The target was a putative transcriptional regulator from Paenibacillus, possibly just one domain of it: MLIRSNLKKLIEPKGLSVRKVARDINYRLGSVQDMYNDQMERYPRELLTKLCVYLECNIGDLLVLDEEKTTEE

The starting binder was an antibody Fv: VH: QVQLVQSGAEVKKPGASVKVSCETSGYRFVVHLISWVRQAPGHGLEWMGWIFALWGQTNYAQKLQGRVTMTTDTSTSTAYMELRSLRSDDTAVYYCARVRLTFNAMEYWGQGTLVTVSS VL: DIQMTQSPSSVSASVGDRVTITCRASQGIDNDLAWFQHKPGKAPKLLIYAISKLESGVPSRFSGSGSGTDFTLTISSLQPEDFATYYCQQTYSEQWTFGQGTRLEIK

Predicted structure:
């Protein structure tokens, strides 16, 4: 059970690419890409803040504890 | 309800400075960009720059770099645009606008402030 | 800077007409394209963002299309209140730019 990034699910329905998001929030593309791919081990406070403000979401929408319905328990 | 209310019209002489205020209400001021746009008589819209209070970040139109300063006062939810070394071609209506960060949409606008620069 | 060129510079049309205004960017701008309506004595009004997304409260007779460098605003059935100047805007680069404007006059 791990904390997972939900960034992919938040931006794809909006038609937002990783490159566009990184440009719009003025943040390093590689970091936003790692967040999108759920490959980030440490979450910078600035990145999390910028993404929540940008997507108009709460932190719990962006980062989720890997709470599969029934498959992992 | 979102409102942006700007300061009143001003008449200035060449070489002076002007500072236009944009008082905001009905939203969380610090989490949105404020952009400034002007229109000189007989001309189209010209983007001047934006400010984001949360990060203290600004971005100015290159042709105005060095003459423009944008600031905020979060205690009064007010944005300011100061233009220095005024010239007659700075005569324009100056607008502030709230920007939605996704797609940088200028969704709400102030009423405009006429600044006249004449000798 | 990314130059935005609108065409035509002005258009005269009758109520009920279909009106098309184009905007060309000097380079690709992805979908960072917005359209604004500006009437004398009023603030500009956002109509369309992200090429084709209609802003809340904007009548459905307005639509946007295009891709790459070529974009179009369409008014499907012109109304008297649509007399205005229309601007496209790009926000792809750090230097945001407007088109020069298209003045729509009702015959």
């Amino acid at each position: 059970m791990l904390i997972r990034s939900n960034l992919k699910k938040l931006i794809e329905p909006k038609g937002l690419s990783v490159r566009k998001v990184a440009r719009d929030i003025n943040y390093r593309l590689g970091s936003v890409q790692d967040m999108y791919n759920d490959q980030m081990e440490r979450y910078p406070r600035e990145l999390l803040t910028k993404l929540c403000v940008y997507l108009e979401c709460n932190i719990g929408d962006l980062l989720v504890l890997d709470e599969e319905k029934t498959t992992e328990e | 309800q979102v409102q942006l209310v700007q300061s009143g019209a001003e008449v200035k002489k060449p070489g002076a400075s002007v500072k236009v205020s944009c008082e905001t209400s009905g939203y969380r001021f610090v989490v949105h960009l404020i952009s400034w746009v002007r229109q000189a008589p007989g001309h189209g819209l010209e983007w001047m720059g934006w400010i984001f209070a949360l990060w203290g970040q600004t971005n100015y139109a290159q042709k105005l770099q060095g003459r423009v300063t944008m600031t905020t006062d979060t205690s009064t939810s007010t944005a300011y645009m100061e233009l220095r070394s005024l010239r007659s071609d700075d005569t324009a209506v100056y607008y502030c606008a709230r920007v939605r960060l996704t797609f940088n949409a200028m969704e709400y606008w102030g009423q405009g402030t006429l600044v006249t620069v004449s000798s | 800077d990314i130059q935005m060129t609108q065409s035509p510079s002005s258009v005269s049309a009758s109520v009920g007409d279909r009106v098309t205004i184009t905007c060309r960017a000097s380079q690709g701008i992805d979908n960072d394209l917005a359209w604004f309506q500006h009437k004398p004595g009023k603030a500009p009004k956002l109509l369309i963002y992200a090429i084709s997304k209609l802003e809340s409260g904007v009548p459905s007779r307005f639509s946007g299309s295009g891709s790459g460098t070529d974009f179009t605003l369409t008014i499907s059935s012109l109304q008297p209140e649509d007399f205005a100047t229309y601007y496209c805007q790009q926000t792809y680069s750090e230097q945001w730019t407007f088109g020069q404007g298209t003045r729509l006059e009702i015959k």

Binder residues are marked HC (heavy chain) or LC (light chain), and unmarked residues belong to the target. Numbering runs sequentially along each chain and follows no antibody scheme. Every outcome here rests on computed assessments of predicted structures, with nothing measured.

The site combined a largely hydrophobic patch, formed by loop residue L16 and helical V53, Y54 and L55, with a charged helical stretch bearing K20, R23 and D24. At the start, HC L101, HC T102 and HC F103 of CDR-H3 lay across the patch, and HC F52 rested on V53. LC D30 formed a salt bridge with R23, LC D32 paired with both K20 and R23, and LC Y92 lay against R23.

## Round 1

HC T102→M yielded a binder predicted to be tighter, and it became the baseline. In CDR-H3, threonine had rested on Y54 alone, whereas methionine reached K14, L16, Y54 and L55. Its long, flexible, nonpolar side chain probably filled hydrophobic space that threonine could not. Elsewhere, HC L54 met V53, and LC N31 hydrogen-bonded to the G15 backbone.

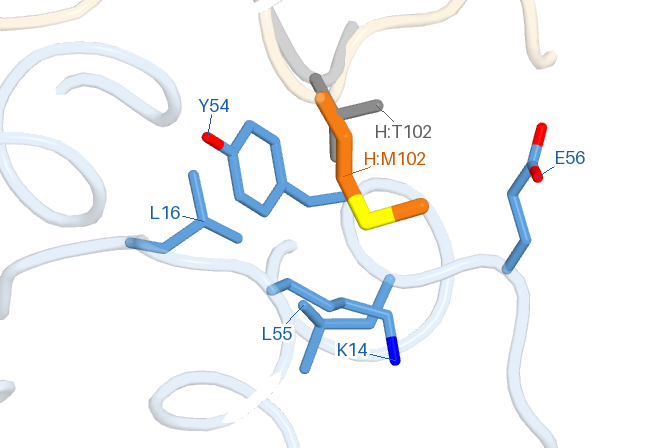
HC T102→M, with the old side chain in gray, the new one in orange, and target K14, L16, Y54, L55 and E56 in blue. Throughout, dashed lines are the polar contacts of just the one model drawn; the text counts only contacts that most of the models share.

## Round 2

HC L101→V, HC M102→I, HC F103→W and LC Y92→Q together greatly weakened predicted affinity, so the baseline stayed. The three CDR-H3 residues had covered the hydrophobic patch, and LC Y92 had lain against R23. The variant could not be placed reliably on the target, leaving no new contacts to interpret and no way to single out a cause.

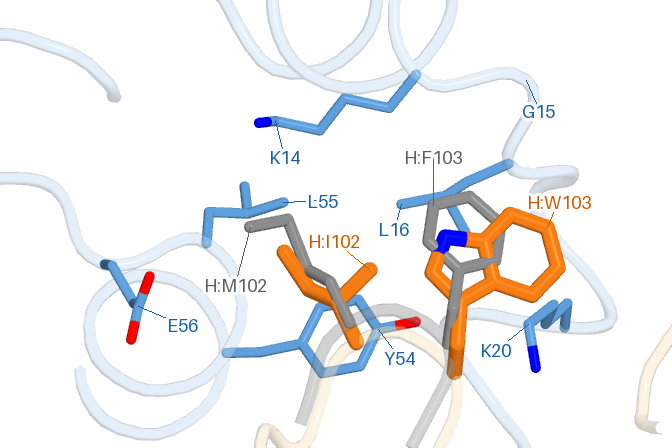
HC M102→I and HC F103→W, with target residues including K14, L16, K20 and Y54.

## Round 3

With HC N104→Q, the modelled association seemed to improve, and the replacement was kept. This CDR-H3 asparagine had only grazed D24, and the longer glutamine grazed K20 as well. LC N31 lost its hydrogen bond to G15. A neutral amide is plausible beside these opposite charges, but such faint contacts do not really explain the gain.

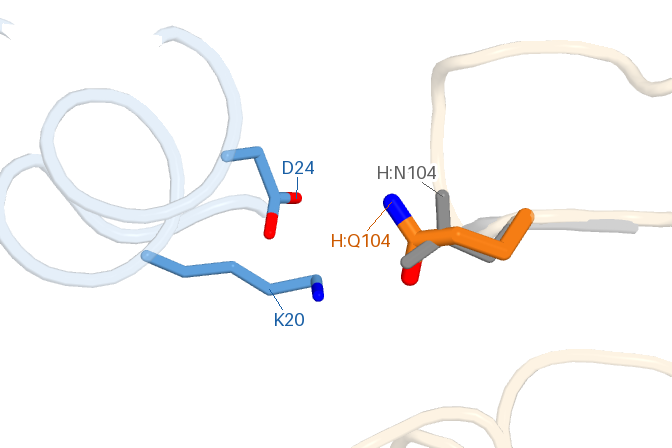
HC N104→Q, with target K20 and D24.

## Round 4

The combination of HC V31→L, HC F52→W, HC L101→H and HC F103→L was computed to reduce affinity and was dropped. HC L31 and HC H101 kept their predecessors' partners. HC W52 lay on I25 and K50 where phenylalanine had skimmed V53, and neighboring CDR-H2 contacts rearranged. HC L103 lost L16 and only brushed K20. Either the rearrangement or the lost packing could have outweighed the new contacts.

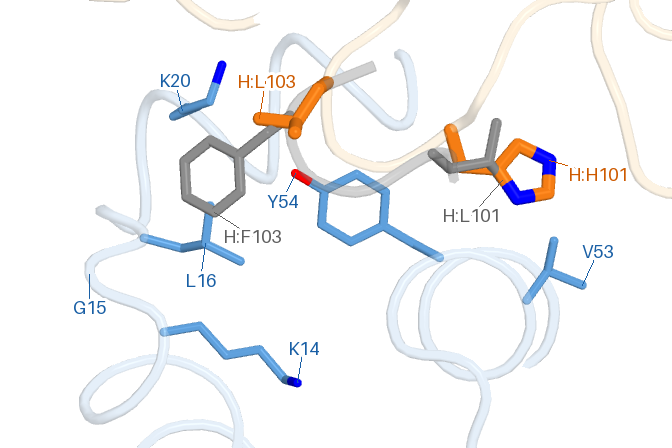
HC L101→H and HC F103→L, with target residues including L16, K20, V53 and Y54.

## Round 5

Swapping in HC R100→K, HC M102→A, LC N31→K and LC K53→R left a weaker predicted binder, and the baseline stood. Both new lysines stayed as peripheral as the residues they replaced, while LC R53 gained hydrogen bonds to the P13 and K14 backbone. HC A102, however, only skimmed L16 and Y54. Losing methionine's reach across the patch was the likeliest cause, though it was not isolated.

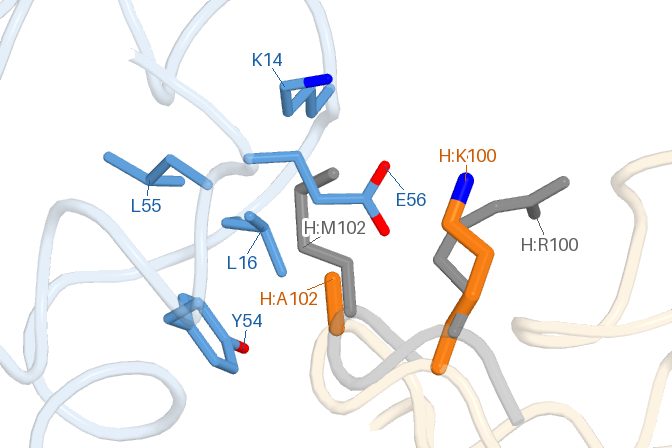
HC M102→A and HC R100→K, with target K14, L16, Y54, L55 and E56.

## Round 6

HC M102→T with HC F103→Q yielded a far looser binder in the prediction, and neither was kept. The old pair had covered K14, L16, K20, Y54 and L55, and the new pair gave no dependable binding geometry. The starting design had accommodated HC T102, so making both neighbors polar at once may have removed too much hydrophobic surface.

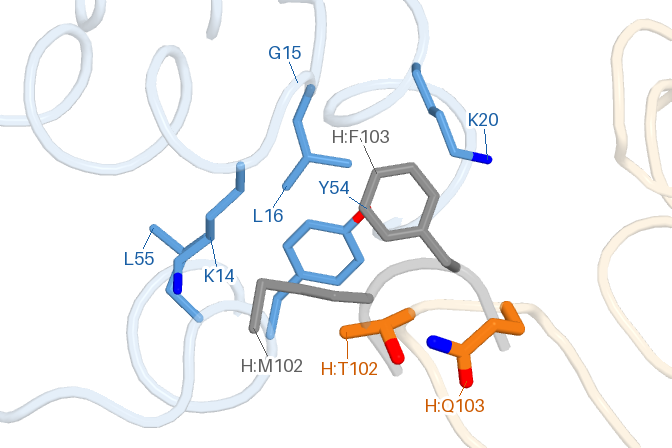
HC M102→T and HC F103→Q, with target residues including L16, K20, Y54 and L55.

## Round 7

HC W55→F, HC Q57→E, HC L101→N and LC D30→E improved predicted affinity, and all entered the baseline. In CDR-H2, HC F55 lay across E46, T49 and K50, where tryptophan had met only K50. HC E57 formed a salt bridge with K50 despite the nearby negative charge of E46, whereas glutamine had lacked a steady partner.

HC N101 stayed on Y54 and exchanged leucine's packing on V53 for a hydrogen bond to its backbone. LC E30 preserved the R23 salt bridge, and HC Q104 gained a bond to the D24 backbone. Better polar pairing probably helped, but the credit belongs to the set.

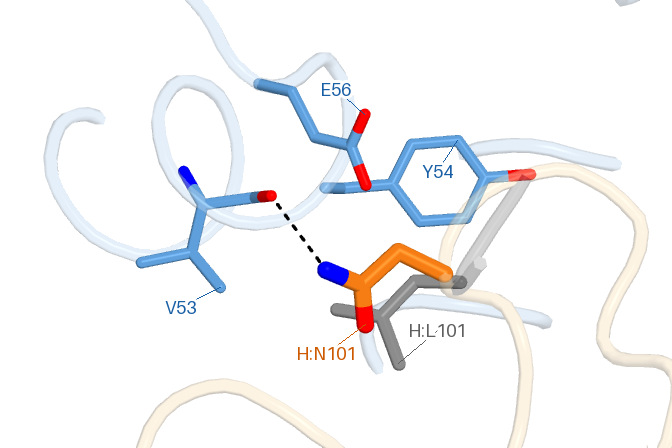
HC L101→N, with target V53, Y54 and E56.

## Round 8

With HC V31→T and LC Y92→F, the computed association appeared to strengthen, and both were carried forward. In CDR-H1, threonine touched V53 more lightly than valine had. In CDR-L3, phenylalanine lay against R23 just as tyrosine had, suggesting that the hydroxyl was dispensable. Neither observation accounts for the improvement.

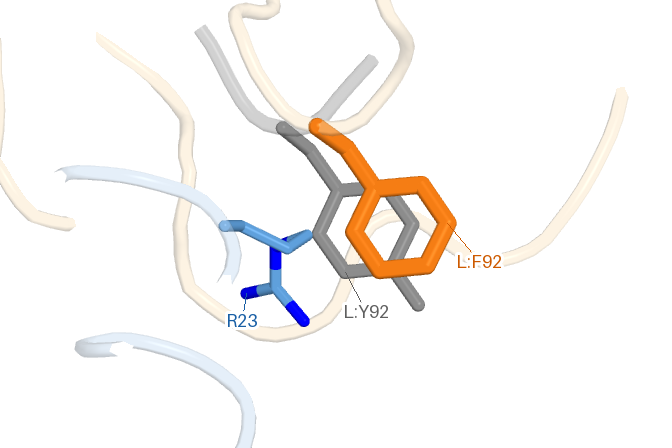
LC Y92→F, with target R23.

## Round 9

HC L54→N was an affinity-reducing change in the prediction and was discarded. This CDR-H2 leucine had lightly touched T49 and V53, and asparagine kept only the touch on T49. A nonpolar side chain may suit the edge of the patch near V53, although the contacts were too slight for a firm explanation.

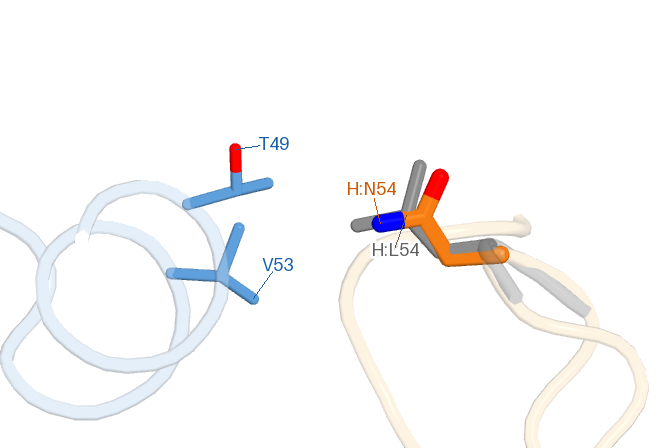
HC L54→N, with target T49 and V53.

## Round 10

Swapping in HC L33→K and HC F103→T gave a stronger predicted binder, which became the baseline. In CDR-H1, leucine had made no lasting contact, while lysine reached the D24 backbone with a hydrogen bond, and HC Q104 lost its own bond there. HC T103 gave up the ring's packing on G15 and L16 and merely grazed K20.

Meanwhile HC L54 settled on T49 and V53, and HC N101 gained a hydrogen bond to E56. An aromatic ring at HC 103 was evidently not essential in this setting, though the two replacements' effects could not be separated.

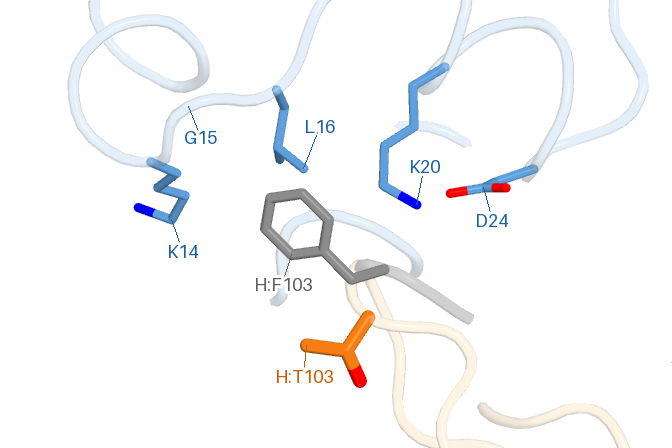
HC F103→T, with target K14, G15, L16, K20 and D24.

## Round 11

HC E57→K with HC N101→L yielded a much looser modelled binder, so the baseline was retained. HC E57 had bonded to N26 and paired with K50. Lysine did neither, plausibly because K50 repelled it. HC L101 still lay on Y54 but could not make asparagine's hydrogen bonds to the V53 backbone and E56. Losing polar anchors in two loops probably explains the size of the drop.

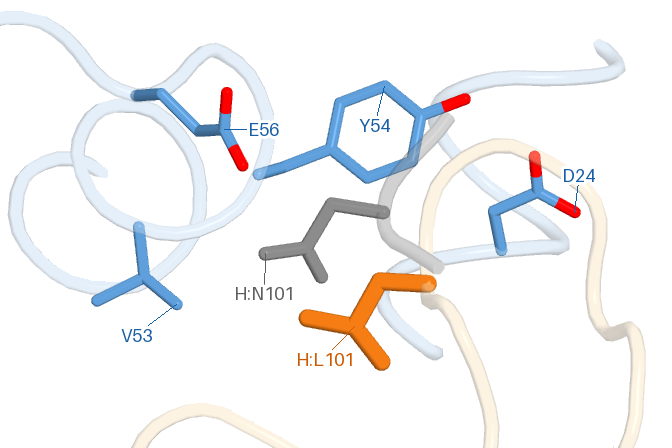
HC N101→L, with target D24, V53, Y54 and E56.

## Round 12

HC F55→W, HC E57→Q, LC D32→E and LC F92→Y weakened computed affinity and were not adopted. HC W55 lacked phenylalanine's contact with T49, and neutral HC Q57 rested on N26 without the hydrogen bond or the K50 salt bridge. LC E32 kept its bridges to K20 and R23 but came near the like-charged D24, while LC E30 lost R23. LC Y92 changed no contacts. The poorer charge pairing may well have contributed.

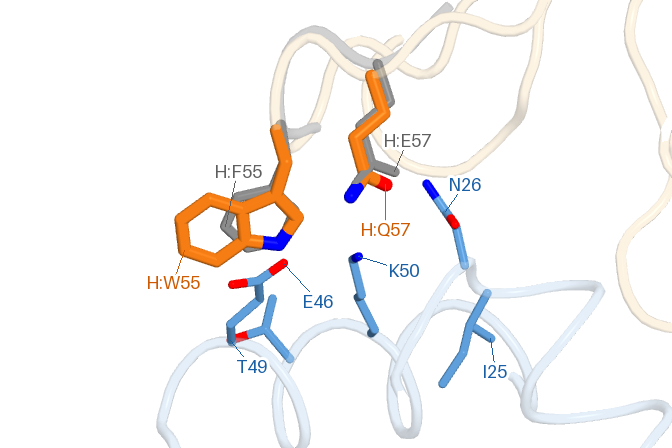
HC F55→W and HC E57→Q, with target I25, N26, E46, T49 and K50.

## Round 13

With LC I51→A and LC K53→R, the predicted association seemed to hold, and the baseline was unchanged. Neither CDR-L2 position engaged the target consistently before or after. The backbone hydrogen bonds that LC R53 had made in round 5 did not reappear, so they apparently depended on that variant's context.

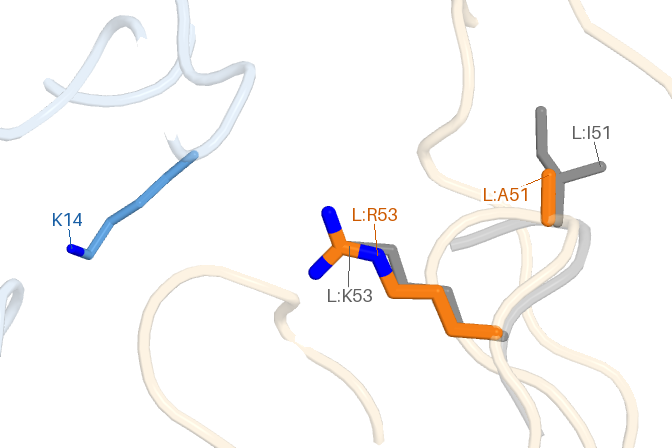
LC K53→R and LC I51→A, with target K14.

## Round 14

The HC M102→W variant was predicted to lower affinity, so methionine stayed. Tryptophan covered the same residues, K14, L16, Y54 and L55. However, the backbone-mediated hydrogen bonds now involved only Y54 rather than K20 and Y54, and HC L54 lost its packing on T49. The rigid, bulky ring probably fitted this space less well than a flexible chain.

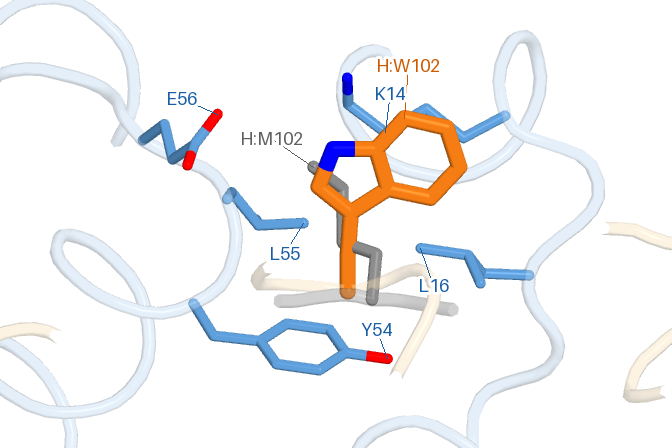
HC M102→W, with target K14, L16, Y54, L55 and E56.

## Round 15

Swapping in LC T91→S left a binder expected to be about equally good, and it was not carried forward. Neither side chain at this CDR-L3 position had a steady target partner, consistent with a lost methyl group mattering little. HC E57 gained some packing on N26 without evident benefit.

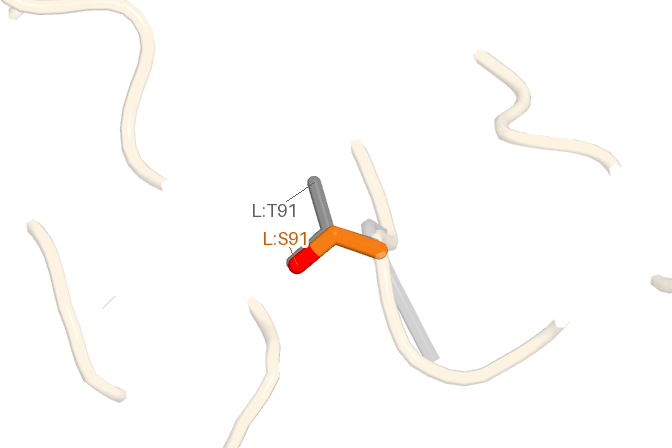
LC T91→S, with no target residue near enough to be drawn.

## Round 16

HC T31→F, HC H32→I, HC M102→Y and HC Q104→Y yielded a far looser predicted binder and were rejected. The old CDR-H1 residues had only skirted V53 and E56, while HC M102 had spanned the patch and HC Q104 had rested on D24. No trustworthy arrangement of the new complex emerged. The added aromatic bulk may have crowded the interface, but there were no contacts to confirm this.

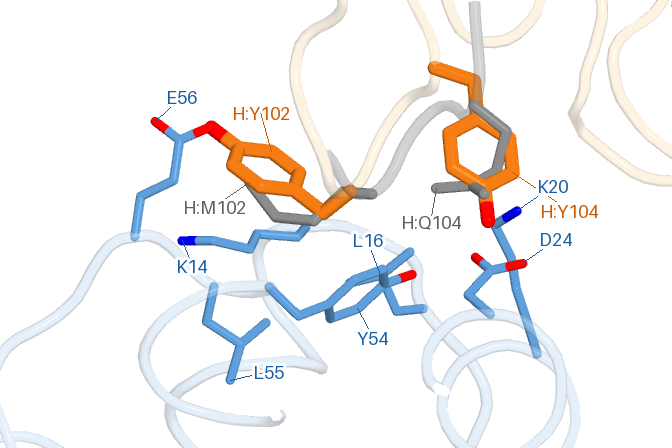
HC M102→Y and HC Q104→Y, with target residues including L16, K20, D24 and Y54.

## Round 17

LC K53→R with LC E94→S left predicted affinity about as it was, and the baseline remained. These CDR-L2 and CDR-L3 positions made no persistent target contact in either form. That was presumably why even removing a negative charge had little effect.

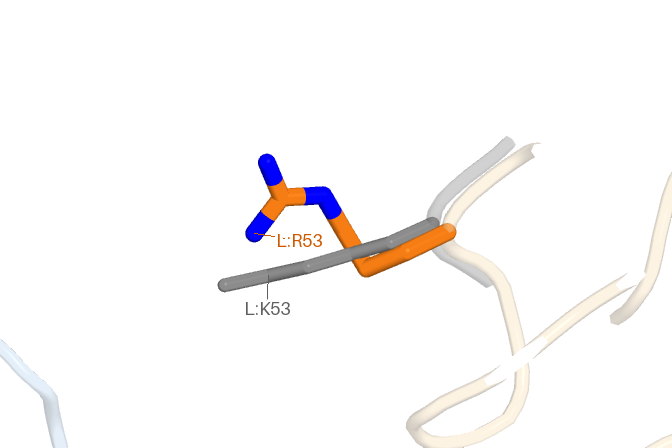
LC K53→R, with no target residue close enough to appear.

## Round 18

With HC R100→A, the modelled association seemed to hold, and the baseline kept its arginine. Although in CDR-H3, neither residue had a stable hold on the target. HC N101 lost its hydrogen bond to E56, and LC D32 came near the like-charged D24, apparently at little cost.

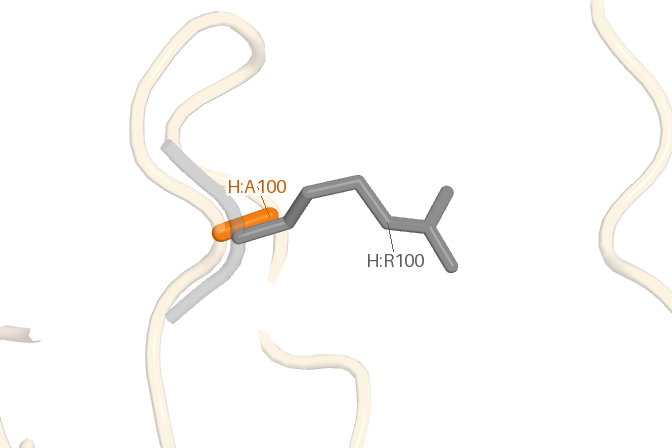
HC R100→A, with no target residue within drawing range.

## The final design

The best design overall was the one from round 10: VH: QVQLVQSGAEVKKPGASVKVSCETSGYRFVTHKISWVRQAPGHGLEWMGWIFALFGETNYAQKLQGRVTMTTDTSTSTAYMELRSLRSDDTAVYYCARVRNMTQAMEYWGQGTLVTVSS VL: DIQMTQSPSSVSASVGDRVTITCRASQGIENDLAWFQHKPGKAPKLLIYAISKLESGVPSRFSGSGSGTDFTLTISSLQPEDFATYYCQQTFSEQWTFGQGTRLEIK

It carried HC V31→T, HC L33→K, HC W55→F, HC Q57→E, HC L101→N, HC T102→M, HC F103→T, HC N104→Q, LC D30→E and LC Y92→F. It was predicted to bind far better than the start, with a confidently modelled interface.

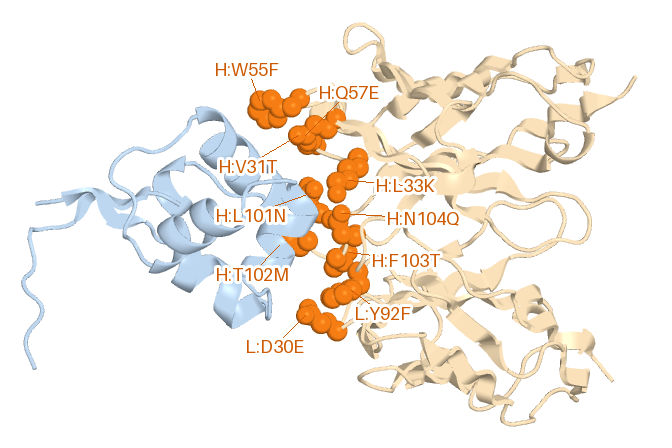
The whole final complex, with the target in pale blue, the binder in pale orange, and side chains that differ from the start as orange spheres.

## What this target wants

The predictions favored a long, flexible, hydrophobic side chain at HC 102, spanning K14, L16, Y54 and L55. Methionine outperformed both threonine and tryptophan in single replacements. Single replacements also favored glutamine over asparagine at HC 104, beside D24, and leucine over asparagine at HC 54, beside T49 and V53.

Around that center, the evidence came from grouped replacements. They favored asparagine at HC 101 and lysine at HC 33, hydrogen-bonding to the V53 and D24 backbones respectively, and glutamate at HC 57, facing K50. Phenylalanine suited HC 55, over E46, T49 and K50, and LC 92, against R23. The best designs also kept acidic residues at LC 30 for R23 and at LC 32 for K20 and R23.

The predictions argued against a small or aromatic residue at HC 102, short or polar residues at HC 102 and HC 103 together, and giving up the HC 57 charge along with the HC 101 hydrogen bonds. The replacements tried at LC 51, LC 53, LC 91, LC 94 and HC 100, all outside the final interface, offered no predicted gain.